Fitting a nanobody to the helical face of an LpdD-like protein

A protein surface that mixes greasy and charged side chains poses an awkward problem. A binder has to cover the hydrocarbon without stranding the nearby polar groups, which give up water and need new partners in return. The site on this target, an LpdD-like chaperone-like domain-containing protein from Oscillospiraceae, was such a surface, formed mostly by helices with a strand alongside.

The target sequence was: MKHFTHEQMFRGKPITAEITVTDCGVQVGLYGGDKPHIGAVGIAAPDGNITVTQFEGHKEGILCQHWCEELFKAVNCPVVVSAGIHYDNASKEEILQVVEISNVLLGIGIRKLQSI

The starting nanobody was: EVQLVESGGRLVRTGGSLRLSCAASGRTGSPYLYGWFRQAPGKEREVVAAILVLVDDTWHADFVKGRFTISRDNAKNTVYLQMNSLKPEDTAVYYCAAGWGTNPYTDYSYWGQGTQVTVSS

A model of the two together, with the target as the first chain:
């Protein structure tokens, strides 16, 4: 069982991906900002079907969806992604930067998974 | 997986208007970047307009500003391109695209099959 952690700073707070790899399965925690939390959870089942639960008032479900799709393509195994990123008073531009950082962290994660 | 289906392309006169639709489907959710591209015969495909649905931010290429408008109907999961003041040089196959990034030129993972727009003199 292997563990990876990587992050990128934004507005003085990290956005962190914590990845646990089993024999066949990947679990991700994607958290960051002023108030790290759980806003959504995504699950890629063994057949590749993806389900996302998003709590009221949160938008992280879209990140969970994207991470599940790309990780399942990379490992062809079940995936679970929990995400919660919050920055106080985030502008539209700052929300887009958080998405860009999430995509960078996903790319790093995939490269690490492929190097095992 | 996301499937994109364009509709609304047809023959119109110069100066006319047309609205293209892009229906996005798939069990598992929607990307947050959508774009319209076009490709005229013998030319490279080029981005026309894009929308970042997470923040309702839109972008339009300079050659269509003031004439074309991208929009989205969240309830129908449909993206539109309203095309006004059409010119013969707007004749092309129009493609809908979607993706997970924020760059309106490059960050697309899914593509429709296209719909033909022909603008006559």
């Amino acid at each position: 069982m292997k563990h990876f952690t990587h992050e990128q700073m934004f507005r003085g707070k990290p956005i962190t991906a914590e990845i646990t790899v089993t024999d066949c399965g990947v679990q991700v925690g994607l958290y960051g900002g002023d108030k790290p939390h759980i806003g959504a959870v995504g699950i890629a089942a063994p057949d590749g079907n993806i389900t996302v639960t998003q709590f009221e008032g949160h938008k992280e479900g879209i990140l969970c969806q994207h991470w599940c799709e790309e990780l399942f393509k990379a490992v062809n195994c079940p995936v679970v992604v929990s995400a919660g990123i919050h920055y106080d008073n985030a502008s539209k531009e700052e929300i887009l930067q958080v998405v860009e950082i999430s995509n960078v962290l996903l790319g790093i994660g995939i490269r690490k998974l492929q190097s095992i | 997986e996301v499937q994109l289906v364009e509709s609304g392309g047809r023959l119109v006169r110069t100066g006319g208007s047309l609205r293209l639709s892009c229906a996005a489907s798939g069990r598992t959710g929607s990307p947050y970047l959508y774009g319209w591209f076009r490709q005229a015969p013998g030319k490279e495909r080029e981005v026309v307009a894009a929308i970042l649905v997470l923040v309702d931010d839109t972008w339009h290429a300079d050659f269509v500003k003031g004439r074309f408008t991208i929009s989205r109907d969240n309830a129908k999961n449909t993206v539109y391109l309203q095309m006004n003041s059409l010119k013969p040089e707007d004749t092309a196959v129009y493609y809908c695209a979607a993706g997970w990034g924020t760059n309106p030129y490059t960050d697309y993972s899914y593509w429709g099959q296209g719909t033909q727009v022909t603008v006559s003199s």

Residues are numbered sequentially along each chain, not by an antibody scheme. All structures and binding changes here were predicted by computation, and none was observed in an experiment. Each trial made one or more swaps in the parent, meaning the best nanobody up to that point.

Trial 1 made the swap L54I in CDR2 and gave a better predicted binder. Leucine had rested against the target's K59 and I95, whereas isoleucine met I62 and V99. Moving the branch closer to the backbone probably suited this hydrophobic patch, although the binder's T28 also gained a hydrogen bond to the backbone of target I50. This variant became the parent.

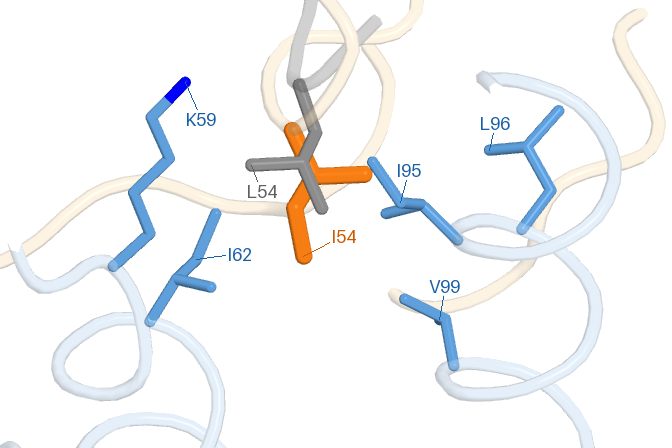
L54I near target K59, I62, I95 and V99, with the old side chain in gray, the new one in orange and target residues in blue. The close-ups each come from a single predicted structure, whose polar contacts are dashed; the description keeps to bonds found in a majority of the models.

Trial 2 tried W100T in CDR3, and the result was a poorer predicted binder. Threonine kept the backbone hydrogen bond to target N103 and the contact with H66, but lacked tryptophan's reach to Q65. The binder's T28 also lost its new hydrogen bond. Fresh contacts from binder G29, S30 and D57 apparently did not compensate, and the parent stayed.

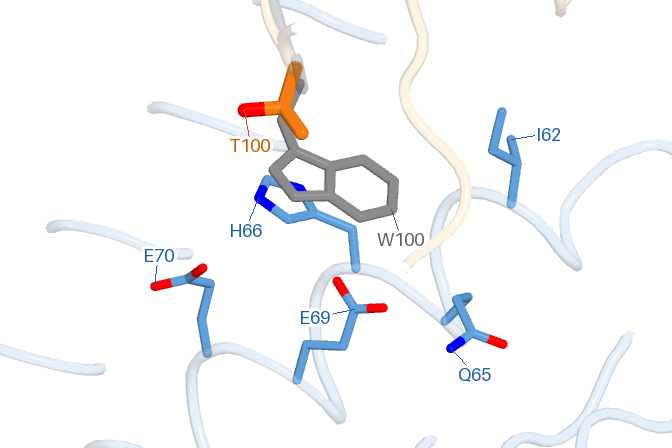
W100T beside target Q65, H66 and E69.

Trial 3 combined R27Y in CDR1, V55I in CDR2 and W100H in CDR3, producing a better predicted binder. Tyrosine gave up arginine's hydrogen bond to the backbone of target G48 and lay against I50 and E69. Isoleucine covered target K92, I95 and L96, just as valine had, while histidine kept the contact with target H66 and the backbone bond to N103. Elsewhere, binder S30 reached target Q65, binder T28 lost its hydrogen bond, and binder L52 left target L96. No single swap could be credited, and all three were carried forward.

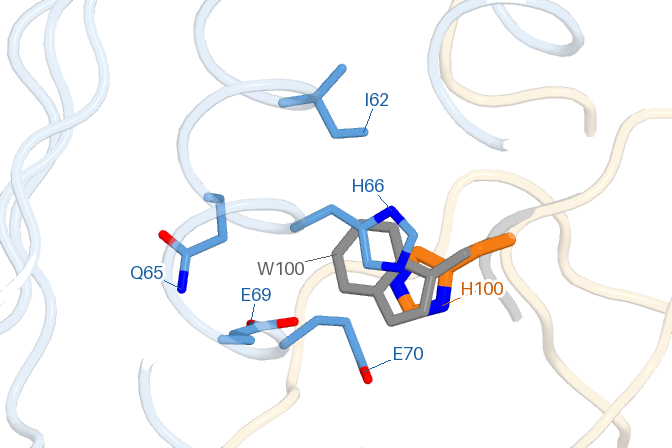
W100H beside target Q65, H66 and E69.

With Y27V, T28Q and T102L together, trial 4 was a much poorer predicted binder. Valine only grazed target E69 and no longer covered I50, though binder Q28 added a backbone hydrogen bond to target Q65. In CDR3, leucine still sat against target L96, V99 and E100, but threonine's hydrogen bonding to E100 was gone. Either the shorter reach at 27 or the missing hydroxyl at 102 could have contributed.

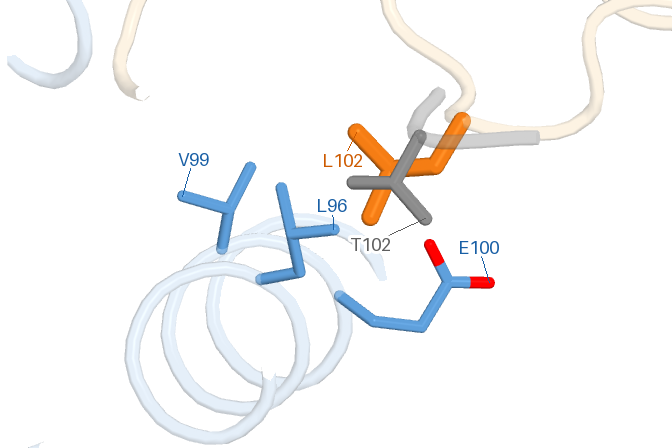
T102L with target L96, V99 and E100.

Trial 5 changed CDR1 with T28K, S30Q and Y32K, which made a much poorer predicted binder. In the parent, T28 had touched target E69, S30 had touched target Q65, and Y32 had nestled among target I62, L63, H66 and V99 while hydrogen bonding to H66. The variant could not be placed reliably, so its contacts were unknown. Putting a charge where an aromatic ring had covered hydrocarbon was one plausible cause.

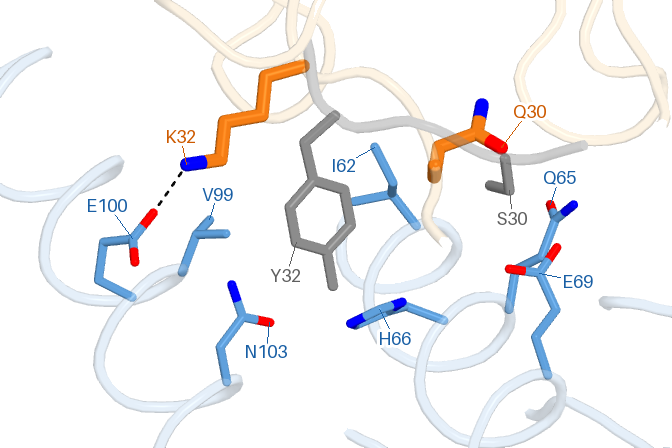
Y32K and S30Q with target I62, Q65, H66 and V99.

Trial 6 applied Y27R, restoring the starting residue, and yielded a better predicted binder. Arginine retained tyrosine's contacts with target I50 and E69 and added a hydrogen bond to the backbone of G48, on the strand. Its long stem and polar tip seemingly let it do both jobs, outweighing the lost contact between binder S30 and target Q65. This became the parent, with I54, I55 and H100 retained. It also showed that V55I and W100H helped as a pair, without any change at 27.

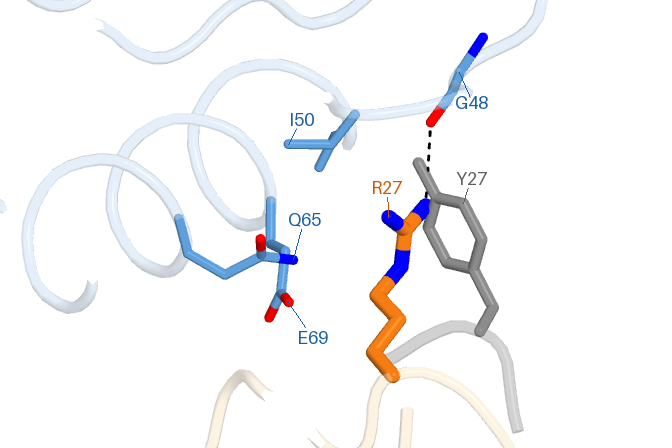
Y27R near target G48, I50 and E69, with the old binder laid onto the new pose.

Trial 7 brought together R27L, Y32Q and V53R and was a much poorer predicted binder. Leucine lost the bond to target G48 and only skimmed E69. Glutamine made glancing contact with target I62 and L96 in place of tyrosine's snug fit. In CDR2, arginine kept valine's contact with target I62 and added a backbone hydrogen bond to K59. That and other gains in CDR1 and CDR2 did not rescue the combination, which left the effect of V53R alone unknown.

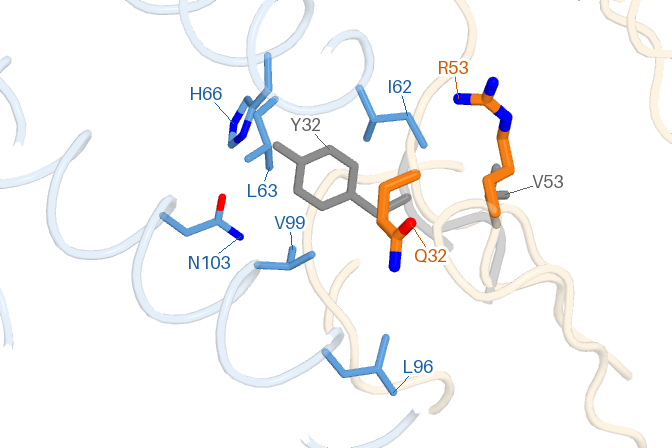
Y32Q and V53R with target I62, L63, H66 and V99.

A single swap, Y32R, made trial 8 a much poorer predicted binder. No dependable pose emerged, so there were no new contacts to interpret. Arginine has a flat end and can donate hydrogen bonds, but its charge was probably a bad match for the target's I62, L63 and V99, which had surrounded the tyrosine ring.

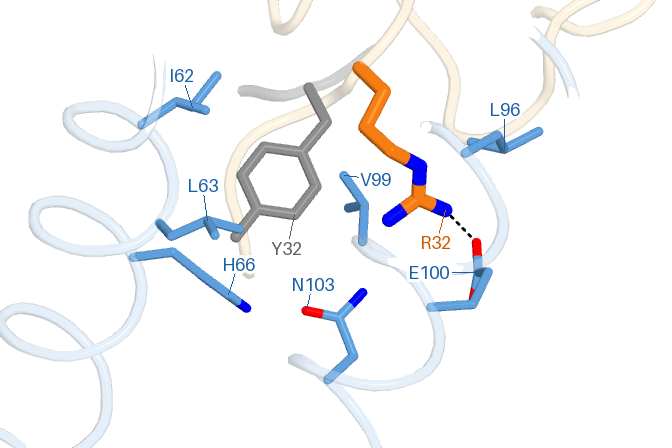
Y32R with target I62, L63, H66 and V99.

Trial 9 tested Y32W and gave a poorer predicted binder, though the setback was smaller than with arginine. Tryptophan still met target I62, L63, H66 and V99, but made no hydrogen bond to H66. Binder D57 also lost its salt bridge to target K92, and binder T102 no longer nestled against target E100. The larger ring seemed to suit the patch chemically while disturbing the fit around it.

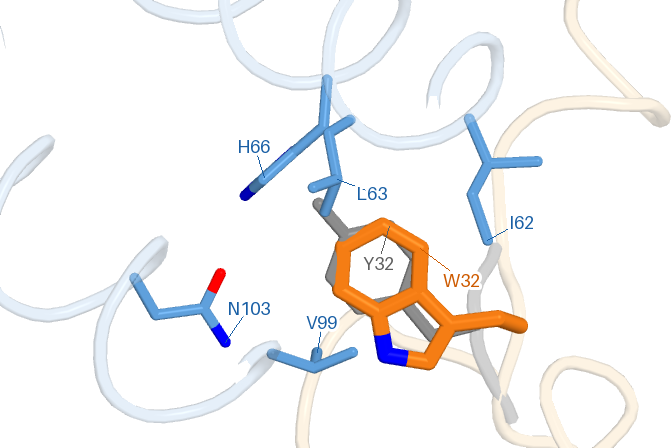
Y32W among target I62, L63, H66 and V99.

In trial 10, R27H, G29V and D57E added up to a much poorer predicted binder. Histidine lost arginine's hold on target G48, I50 and E69 and merely brushed Q65. Valine, replacing a glycine that had made little contact, met target V52, G61 and I62. Glutamate preserved the salt bridge to target K92, and binder H100 gained a hydrogen bond to target E69. Losing arginine was a likely cost, but replacing a flexible glycine might also have strained CDR1.

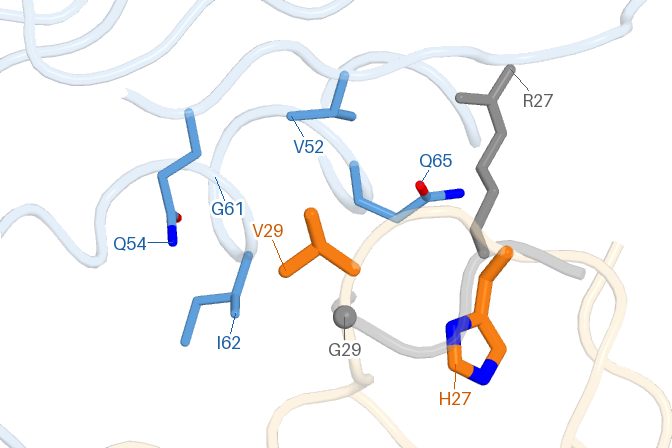
G29V and R27H near target V52, G61, I62 and Q65, with the old binder laid onto the new pose.

Trial 11 introduced T102N, and the variant was a much poorer predicted binder. Threonine had lain against target L96, V99 and E100 while hydrogen bonding to E100. Asparagine engaged only L96, touching it and bonding to its backbone. This half-greasy, half-charged spot appeared to favor threonine's pairing of a methyl with a hydroxyl, which neither asparagine nor the earlier leucine could supply.

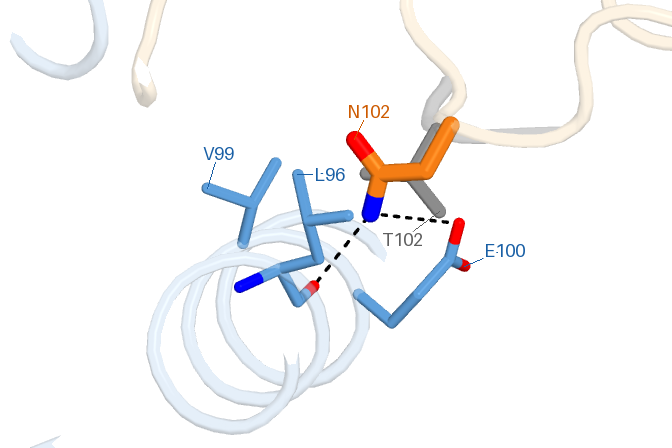
T102N with target L96, V99 and E100.

The swap in trial 12, S30E, gave a much poorer predicted binder. The parent's serine had hydrogen bonded to target E69, whereas glutamate leaned on I62 instead. A charged carboxylate cannot donate that bond, and repulsion from E69 may have added to the cost.

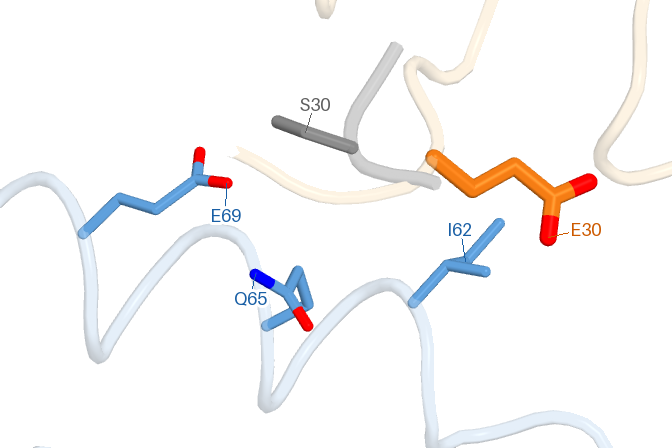
S30E near target I62, Q65 and E69.

Trial 13 made the swap S30A and also produced a much poorer predicted binder. Alanine touched target I62 and Q65 but made no bond to E69. Binder T102 gained a backbone hydrogen bond to target E100, while binder D107 came close to that same acid, like charge to like. Since a small neutral residue fared badly too, the missing hydroxyl was the simplest explanation for both single swaps at 30.

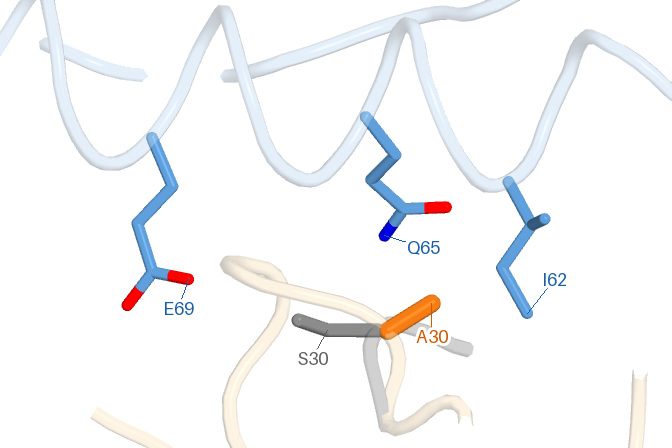
S30A near target I62, Q65 and E69.

Trial 14 combined Y32F, H100R and Y105F into a much poorer predicted binder. Phenylalanine lost the hydrogen bond to target H66 and the contact with L63. Arginine kept histidine's contacts and added a salt bridge to target E69, while binder position 105 had no lasting contact before or after. Binder R27 also lost its bond to target G48, and binder D107 approached target E100. The blame could not be divided, but a new salt bridge clearly did not guarantee an improvement.

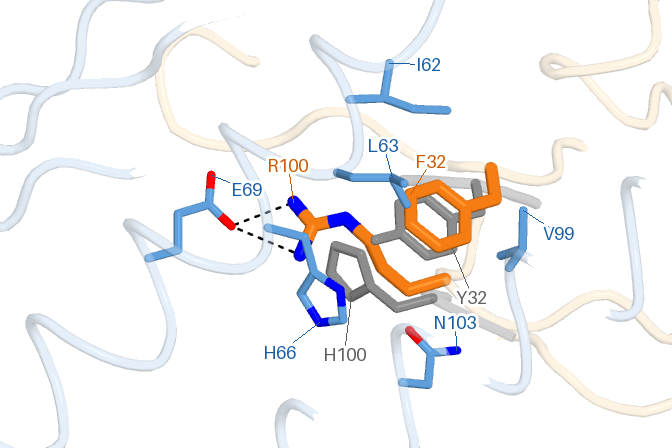
Y32F and H100R with target L63, H66, E69 and N103.

Trial 15 used I54L, reversing the first swap, and was a poorer predicted binder. Leucine met target I62 and V99 just as isoleucine had, and binder S30 gained contact with target Q65 and H66. The contacts did not explain the result, but isoleucine had now come out ahead in two backgrounds, suggesting a preference for its shape.

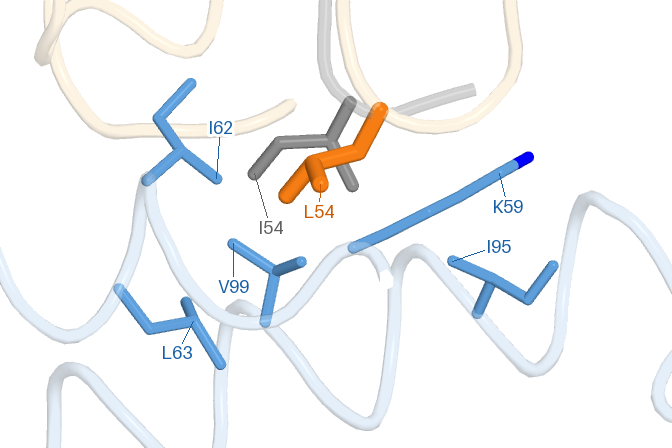
I54L near target K59, I62, I95 and V99.

With R27I, trial 16 was a much poorer predicted binder. Where arginine had spanned target G48, I50 and E69, isoleucine found no stable partner. It was probably too short, and its side chain could not hydrogen bond, a reading consistent with the faint contacts of valine and leucine here.

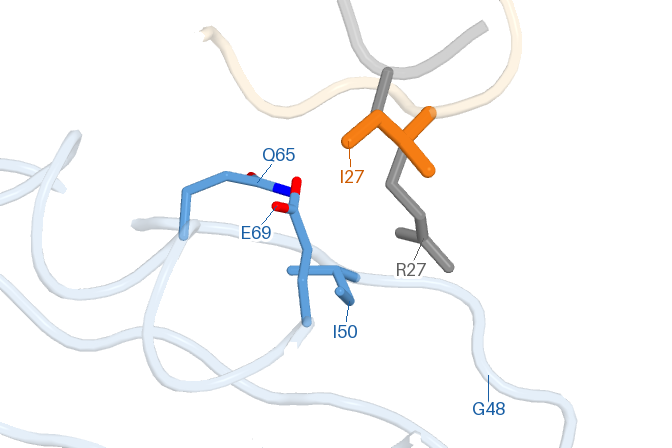
R27I near target G48, I50 and E69.

The best design overall came from trial 6. It differed from the start by L54I, V55I and W100H and was a much better predicted binder, with a confidently modelled interface.

Its sequence was: EVQLVESGGRLVRTGGSLRLSCAASGRTGSPYLYGWFRQAPGKEREVVAAILVIIDDTWHADFVKGRFTISRDNAKNTVYLQMNSLKPEDTAVYYCAAGHGTNPYTDYSYWGQGTQVTVSS

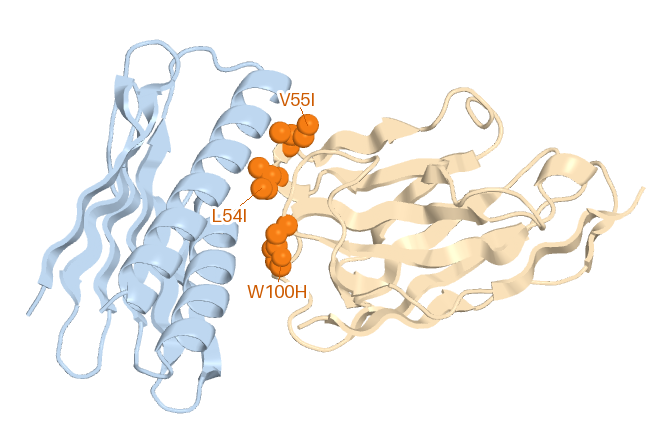
The whole final complex, with the target in pale blue, the binder in pale orange and side chains that differ from the start as orange spheres.

Taken together, the predictions favored a hydrophobic center with well-placed polar groups around it. At the center, binder position 32 did best with tyrosine, whose ring covered target I62, L63 and V99 and which also hydrogen bonded to H66. Isoleucine was preferred to leucine at binder position 54, with L52 and V53 extending the greasy surface. Binder I55 and H100 were favored as a pair, lying on the target's K92 to L96 stretch and on H66 respectively.

Around that center, the predictions favored a long hydrogen bond donor, arginine, at binder position 27 to reach target G48, serine at 30 for target E69, and threonine at 102 for target E100. An acid at binder position 57 paired with target K92, though its value was never tested alone. The changes to avoid were a positive charge or a bulkier ring at 32, shorter greasy side chains at 27, threonine at 100, and loss of the small hydroxyl groups at 30 and 102.